Our target is a serine aminopeptidase S33 domain-containing protein from Bacillaceae: MHIRPAKELFLKGNDKGILLLHSYTSHTRDMKKLAEYLNKQIDCTCYVPLFNGHGEQSESLLTTTIHDWWKDVQEAYDFLQTQGVKKISVIGLSVGGIFTLKLAQEKPIDRLIVMSVPKDRTP

The starting binder was this nanobody, numbered sequentially along its chain: QVQLQESGGGLVQPGGSLRLSCAASGTLSTDGTVGWYRQAPGKERELVASIFSNGYPYYAESVEGRFTISRDNVKNTLYLQMNSLKPEDTAMYYCRDKGSGSWGQGTQVTVSS

A model of the two together, with the target as the first chain:
Amino acid sequence: MHIRPAKELFLKGNDKGILLLHSYTSHTRDMKKLAEYLNKQIDCTCYVPLFNGHGEQSESLLTTTIHDWWKDVQEAYDFLQTQGVKKISVIGLSVGGIFTLKLAQEKPIDRLIVMSVPKDRTP
Amino acid sequence: QVQLQESGGGLVQPGGSLRLSCAASGTLSTDGTVGWYRQAPGKERELVASIFSNGYPYYAESVEGRFTISRDNVKNTLYLQMNSLKPEDTAMYYCRDKGSGSWGQGTQVTVSS
Repeated sequence: MHIRPAKELFLKGNDKGILLLHSYTSHTRDMKKLAEYLNKQIDCTCYVPLFNGHGEQSESLLTTTIHDWWKDVQEAYDFLQTQGVKKISVIGLSVGGIFTLKLAQEKPIDRLIVMSVPKDRTP
Repeated sequence: QVQLQESGGGLVQPGGSLRLSCAASGTLSTDGTVGWYRQAPGKERELVASIFSNGYPYYAESVEGRFTISRDNVKNTLYLQMNSLKPEDTAMYYCRDKGSGSWGQGTQVTVSS
């Protein structure tokens, strides 16, 4: 998997916020396209955060990388909250879907959508 | 690969100030979040402050009002101005560039009377 280029996407819109989460750079294009569509169609404020590239460390760091991504997710939610939104909805793909469910346990979320979550994942 | 090097740490009395610098070996990302994290012994690494791609600064609640994050894109350097330092601010401070995926090596800040 190729991690470059690594860019986040923030699209200012109205006071309805949407946080779009995924765990791999090969999936960022789809989330960015969805964010652009939503921003254009319903004028929502969208954020697609950049997660640190997994696999940049030794093989023993996968669990550490997941914890860093979780902290990135919390940061992204808080950032979006500061951007003039009154409600935050979250869309998560794959590992981002797992983070969406975890985030919903800790933060106010208006609506959530999870896609392609691994079947063998135990809560 | 962009390498990050922190400096400016040291020993300071409570109420004192320090300014941390993080020099990038190349371009410090403008299309991704850059920031400062810290880790005290026996604690998880925690976010201190970030600058997001739209230029908005974010601060952890514990440092808001006391610390100021800034960047110099000509020098490719990220700064953390730390005022009104408390013993609880004692930690290793790390620079992070999410765009490049880089971490710095860290600089120690010790706040003790």

Every structure and binding effect here was computed, not measured.

## Variant 1: F52M

Judging by the prediction, F52M left affinity about where it started. In the binder's CDR2, phenylalanine had rested against the target's Y47 and F79. Methionine also reached target E8 and F10, but the pose shifted, and among the losses was the hydrogen bond from binder N54 to target Q83. Gains and losses may have cancelled, and F52 stayed.

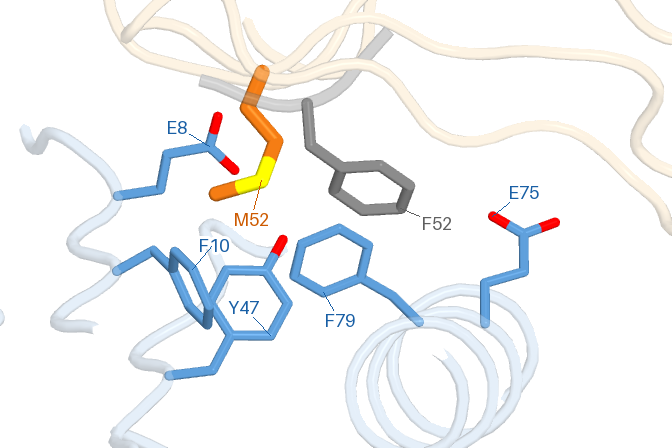
F52M near target E8, F10, Y47 and F79, with the old side chain gray, the new one orange and target residues blue. Only one of the repeated predictions is pictured each time, with dashes for its possible hydrogen bonds; the text follows the consensus of the predictions, so the two can differ.

## Variant 2: S53E

Predicted affinity went down with S53E. This CDR2 serine had hydrogen-bonded to the target's E8 through both backbone and side chain. Glutamate gave no reliable pose, so we can only infer that a longer, negative side chain suited that acidic neighbor poorly. Serine remained.

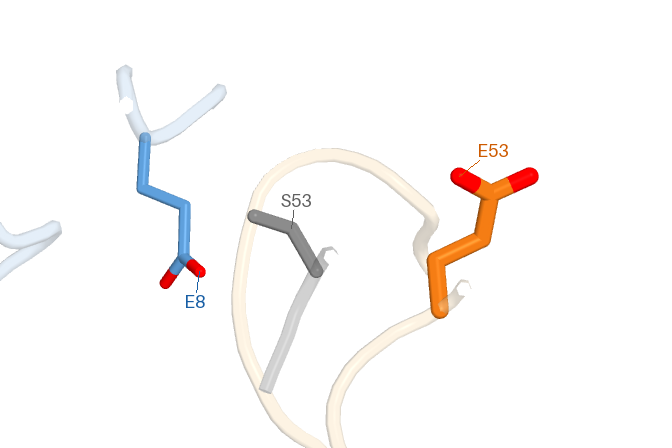
S53E laid onto the earlier design's pose, beside target E8.

## Variant 3: S53N

With S53N in place, modelled binding was weaker than for the starting design, and the change was dropped. Again the pose was uncertain. But asparagine is neutral, so charge alone could not explain both results, and size may have mattered too.

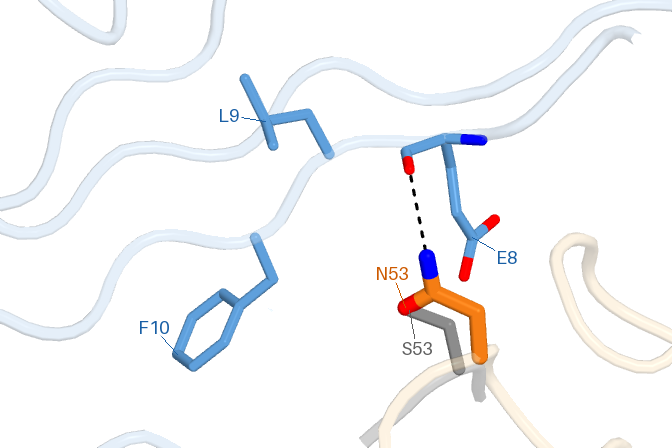
S53N with target E8, L9 and F10.

## Variant 4: S100F

S100F made for a better predicted binder. Serine, in CDR3, had no consistent contact, whereas phenylalanine lay against the target's P5. Aromatic rings pair well with proline, and covering that nonpolar surface plausibly supplied the gain. This became the best design so far.

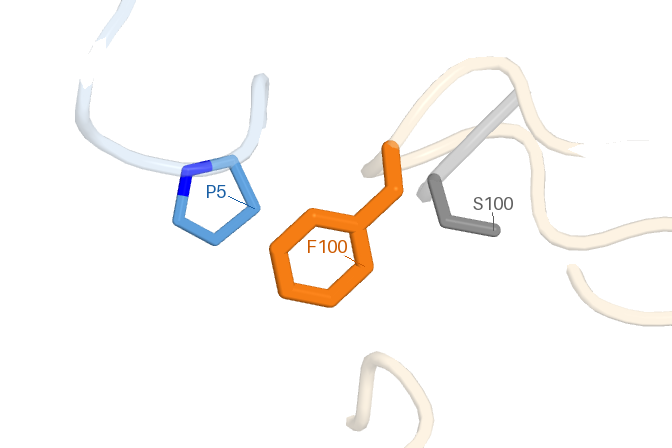
S100F beside target P5.

## Variant 5: D31E

The D31E variant performed better in the prediction than the best design so far, and it was carried forward. Both acids, sitting in CDR1, lay against the target's K7, formed a salt bridge with it and shared a backbone hydrogen bond with target E8. So the contacts did not explain the gain, though glutamate's extra reach may have eased the pairing.

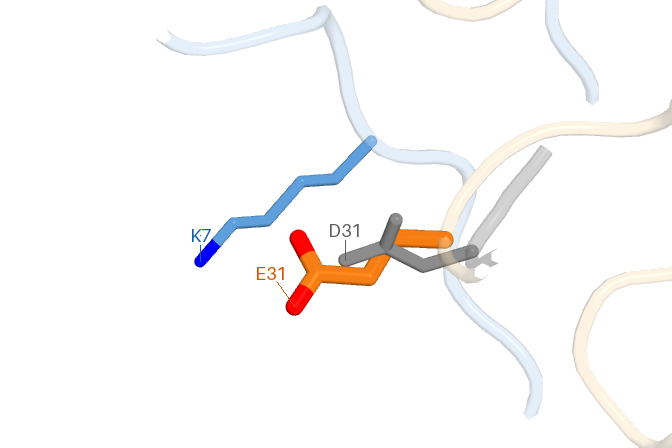
D31E beside target K7.

## Variant 6: S53N

On this updated design, S53N appeared to have far lower computed affinity, and it was discarded. Asparagine still touched the target's E8, but its side chain bonded to the backbone of E8, where serine had engaged the side chain. A small hydroxyl probably suited that carboxylate better.

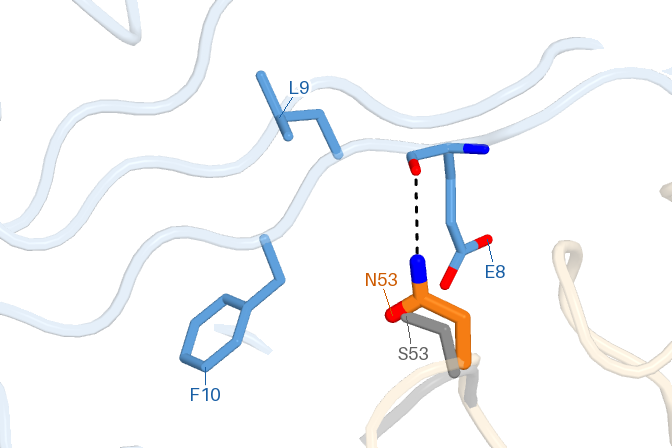
S53N alongside target E8, L9 and F10.

## Variant 7: G32A

Predicted affinity rose with G32A, which joined the best design so far. Like glycine, alanine only grazed the target's A6, E8 and L50. With no new contact to point to, we might suspect that the methyl group steadied CDR1, since alanine allows a backbone less freedom.

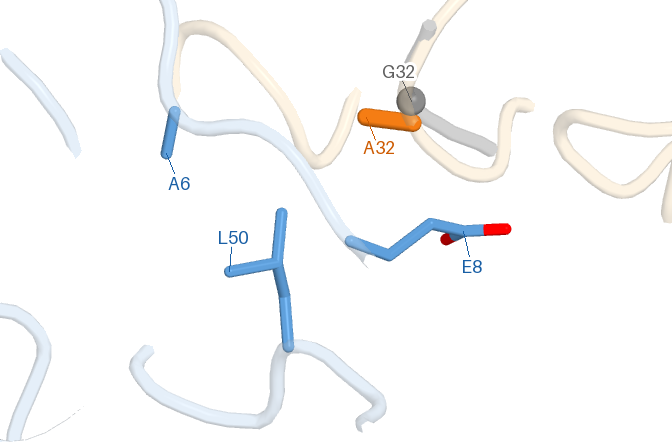
G32A near target A6, E8 and L50.

## Variant 8: A32Y

With A32Y, binding was expected to be far weaker, so alanine stayed. Its light touch on the target gave way to a complex that could not be modelled with confidence. Perhaps there was no room for an aromatic ring.

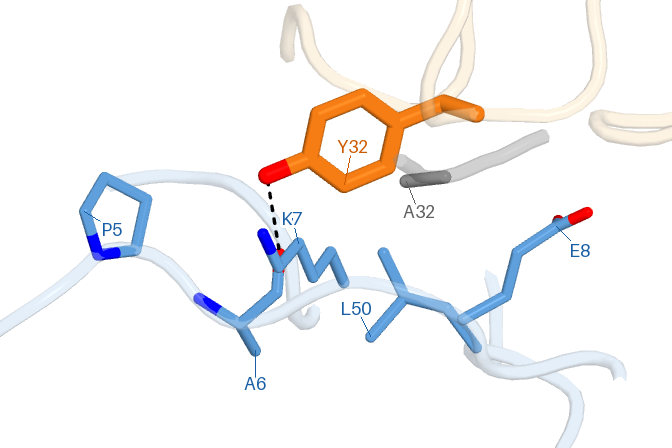
A32Y with target A6, K7, E8 and L50.

## Variant 9: T33H

T33H made for a worse binder in the model and was set aside. The CDR1 threonine had hydrogen-bonded to the target's E8 and Y47, and histidine kept only the bond from its backbone to E8. Nearby contacts also rearranged, with binder K98 losing its salt bridge to target E75 and bonding to the backbone of target L50. The larger ring may have disturbed its neighbors.

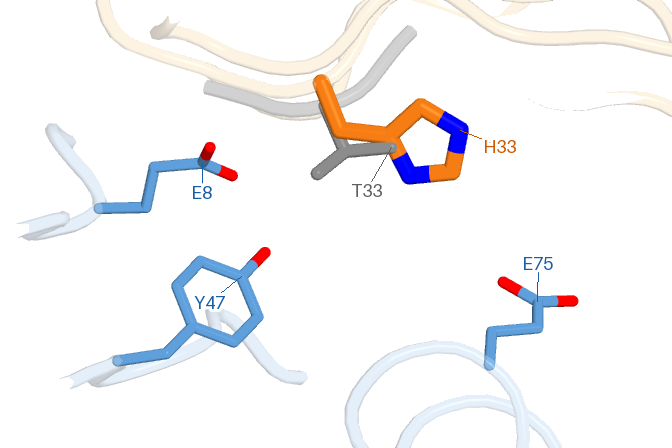
T33H near target E8, Y47 and E75.

## Variant 10: A32H

The A32H variant was predicted to perform far worse than the best design so far and was not kept. Where alanine had only brushed the target, histidine bonded to the backbone of A6 and pressed against K7 and L50. But binder G99 lost its own backbone bond to target A6, and binder Y56 lost touch with target Q83. As with tyrosine, bulk was the likely problem.

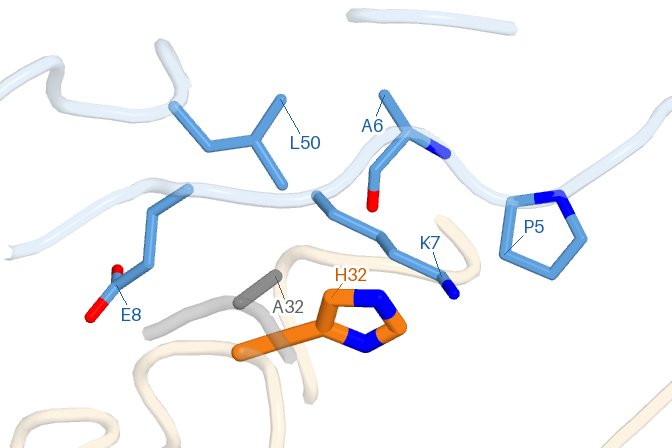
A32H with target A6, K7, E8 and L50.

## Variant 11: G101K

G101K seemingly left computed affinity about the same. Glycine and lysine alike, in CDR3, just skimmed the target's H54. The added charge apparently found no partner, and glycine remained.

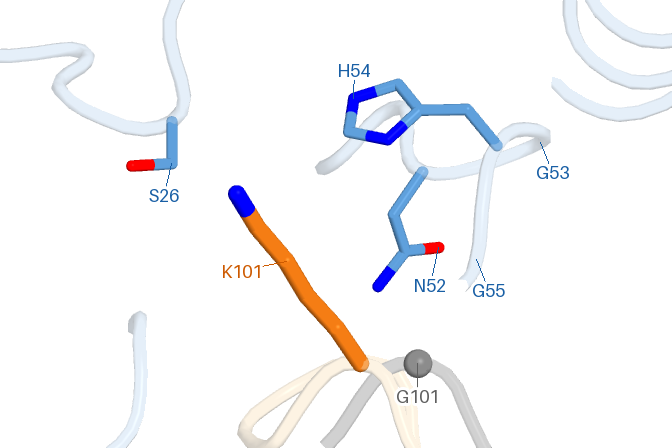
G101K near target N52, G53, H54 and G55.

## Variant 12: F100L

Predicted affinity held roughly steady with F100L. Leucine sat against the target's P5 as phenylalanine had, suggesting that nonpolar contact mattered more than aromatic character. The best design so far kept F100.

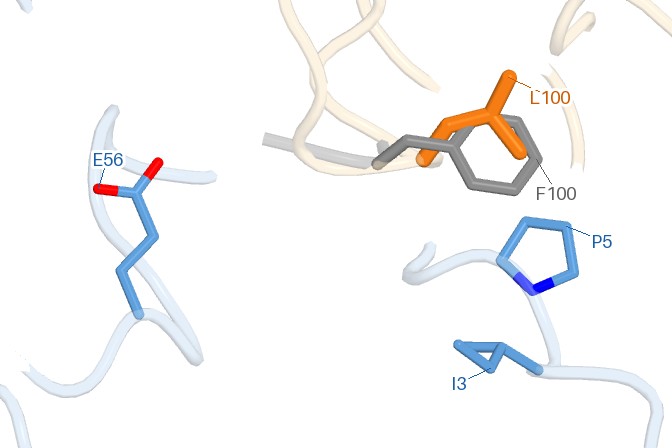
F100L with target I3, P5 and E56.

## Variant 13: T33V

With T33V in place, modelled binding was about unchanged, and threonine stayed. Valine gave up the hydrogen bonds to the target's E8 and Y47 and hardly touched either. Since valine has nearly threonine's shape, and histidine does not, fit seemed to count for more here than those bonds.

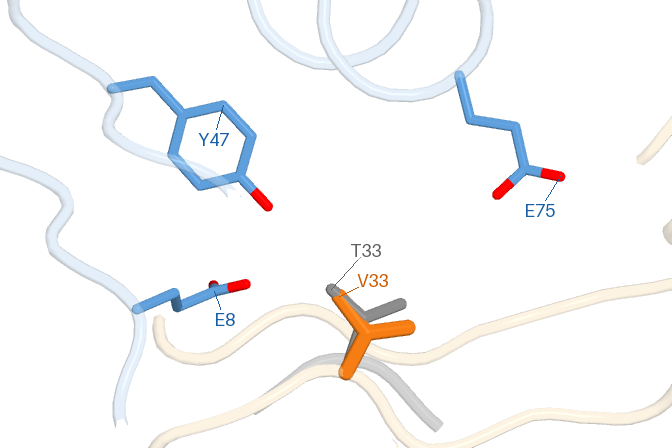
T33V near target E8, Y47 and E75.

## Variant 14: G26T

G26T made for a better predicted binder and was carried forward. Neither residue at this CDR1 position made lasting contact with the target. Elsewhere, the binder's framework E44 settled against target K71, but that offered no clear explanation. An indirect effect on loop shape was possible.

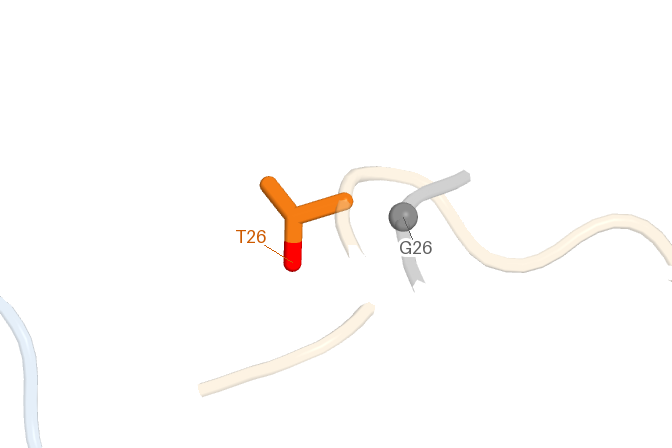
G26T, with no target residue close enough to draw.

## Variant 15: E31S

In the prediction, E31S performed far worse than the best design so far. Serine still touched the target's K7, kept the backbone bond to target E8 and added a bond to the backbone of target A6, but the salt bridge was gone. The pose shifted, and binder N54 lost contact with target F79 and Q83. The negative charge had probably anchored this loop, and E31 stayed.

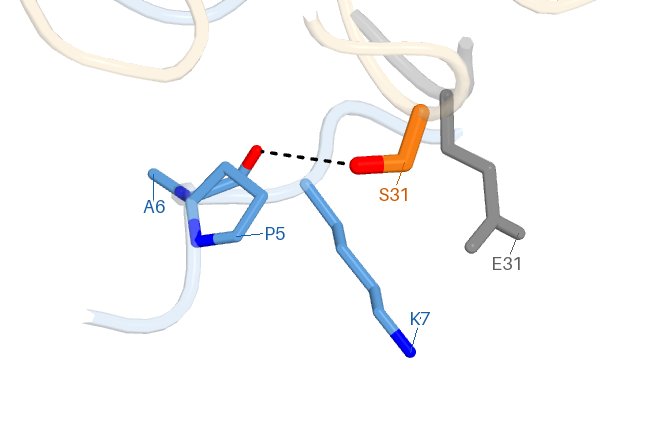
E31S beside target P5, A6 and K7.

## Variant 16: G99Y

G99Y appeared to lower predicted affinity greatly and was dropped. This CDR3 glycine had made a backbone-to-backbone hydrogen bond with the target's A6. Tyrosine yielded no trustworthy pose, but a large side chain could well have blocked that close approach.

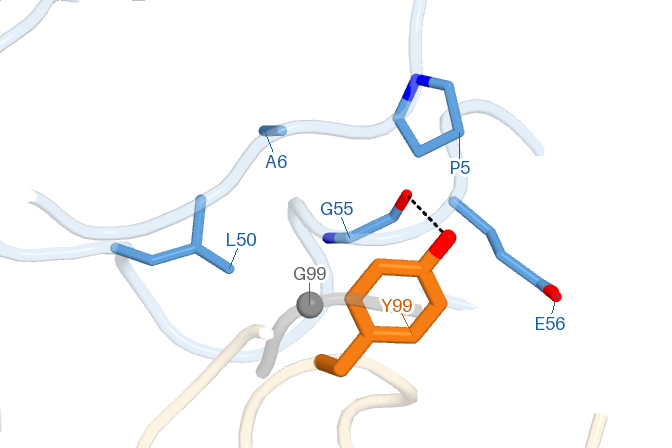
G99Y with target P5, A6, L50, G55 and E56.

## What the predictions favor

The best design overall was G26T+D31E+G32A+S100F, predicted to bind far better than the start, with a confidently modelled interface.

Here is its sequence: QVQLQESGGGLVQPGGSLRLSCAASTTLSTEATVGWYRQAPGKERELVASIFSNGYPYYAESVEGRFTISRDNVKNTLYLQMNSLKPEDTAMYYCRDKGFGSWGQGTQVTVSS

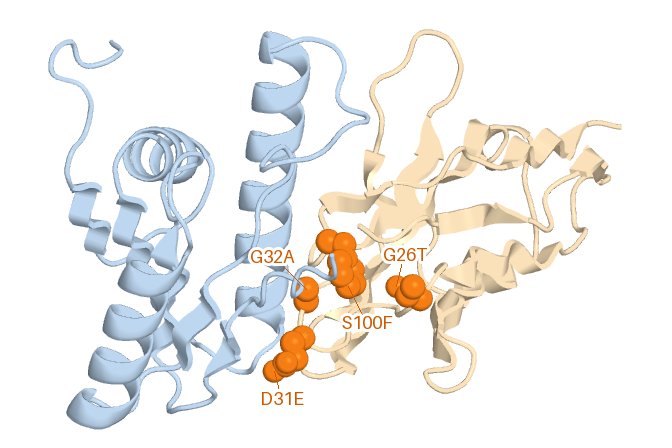
The final complex, with the target pale blue, the binder pale orange and side chains that differ from the start as orange spheres.

So what does this target want? Along its loop from P5 to E8, the predictions favor an acid at binder position 31, preferably glutamate, facing target K7, and a sizeable nonpolar residue at 100 covering target P5. They favor compact binder residues nearby: alanine at 32, threonine or valine at 33, serine at 53 and glycine at 99. Threonine at 26 also helped, for unclear reasons.

Across the rest of the modelled interface, binder F52, N54 and Y56 gathered around target F79. Binder R45, R96 and K98 met the acidic helical face formed by target D68, D72 and E75, while binder E44 paired with target K71. Of those binder positions only 52 was varied, and it tolerated methionine.

Above all, the predictions favor keeping the charge at binder position 31 and avoiding larger side chains at 32, 33, 53 and 99, even when they offer new contacts.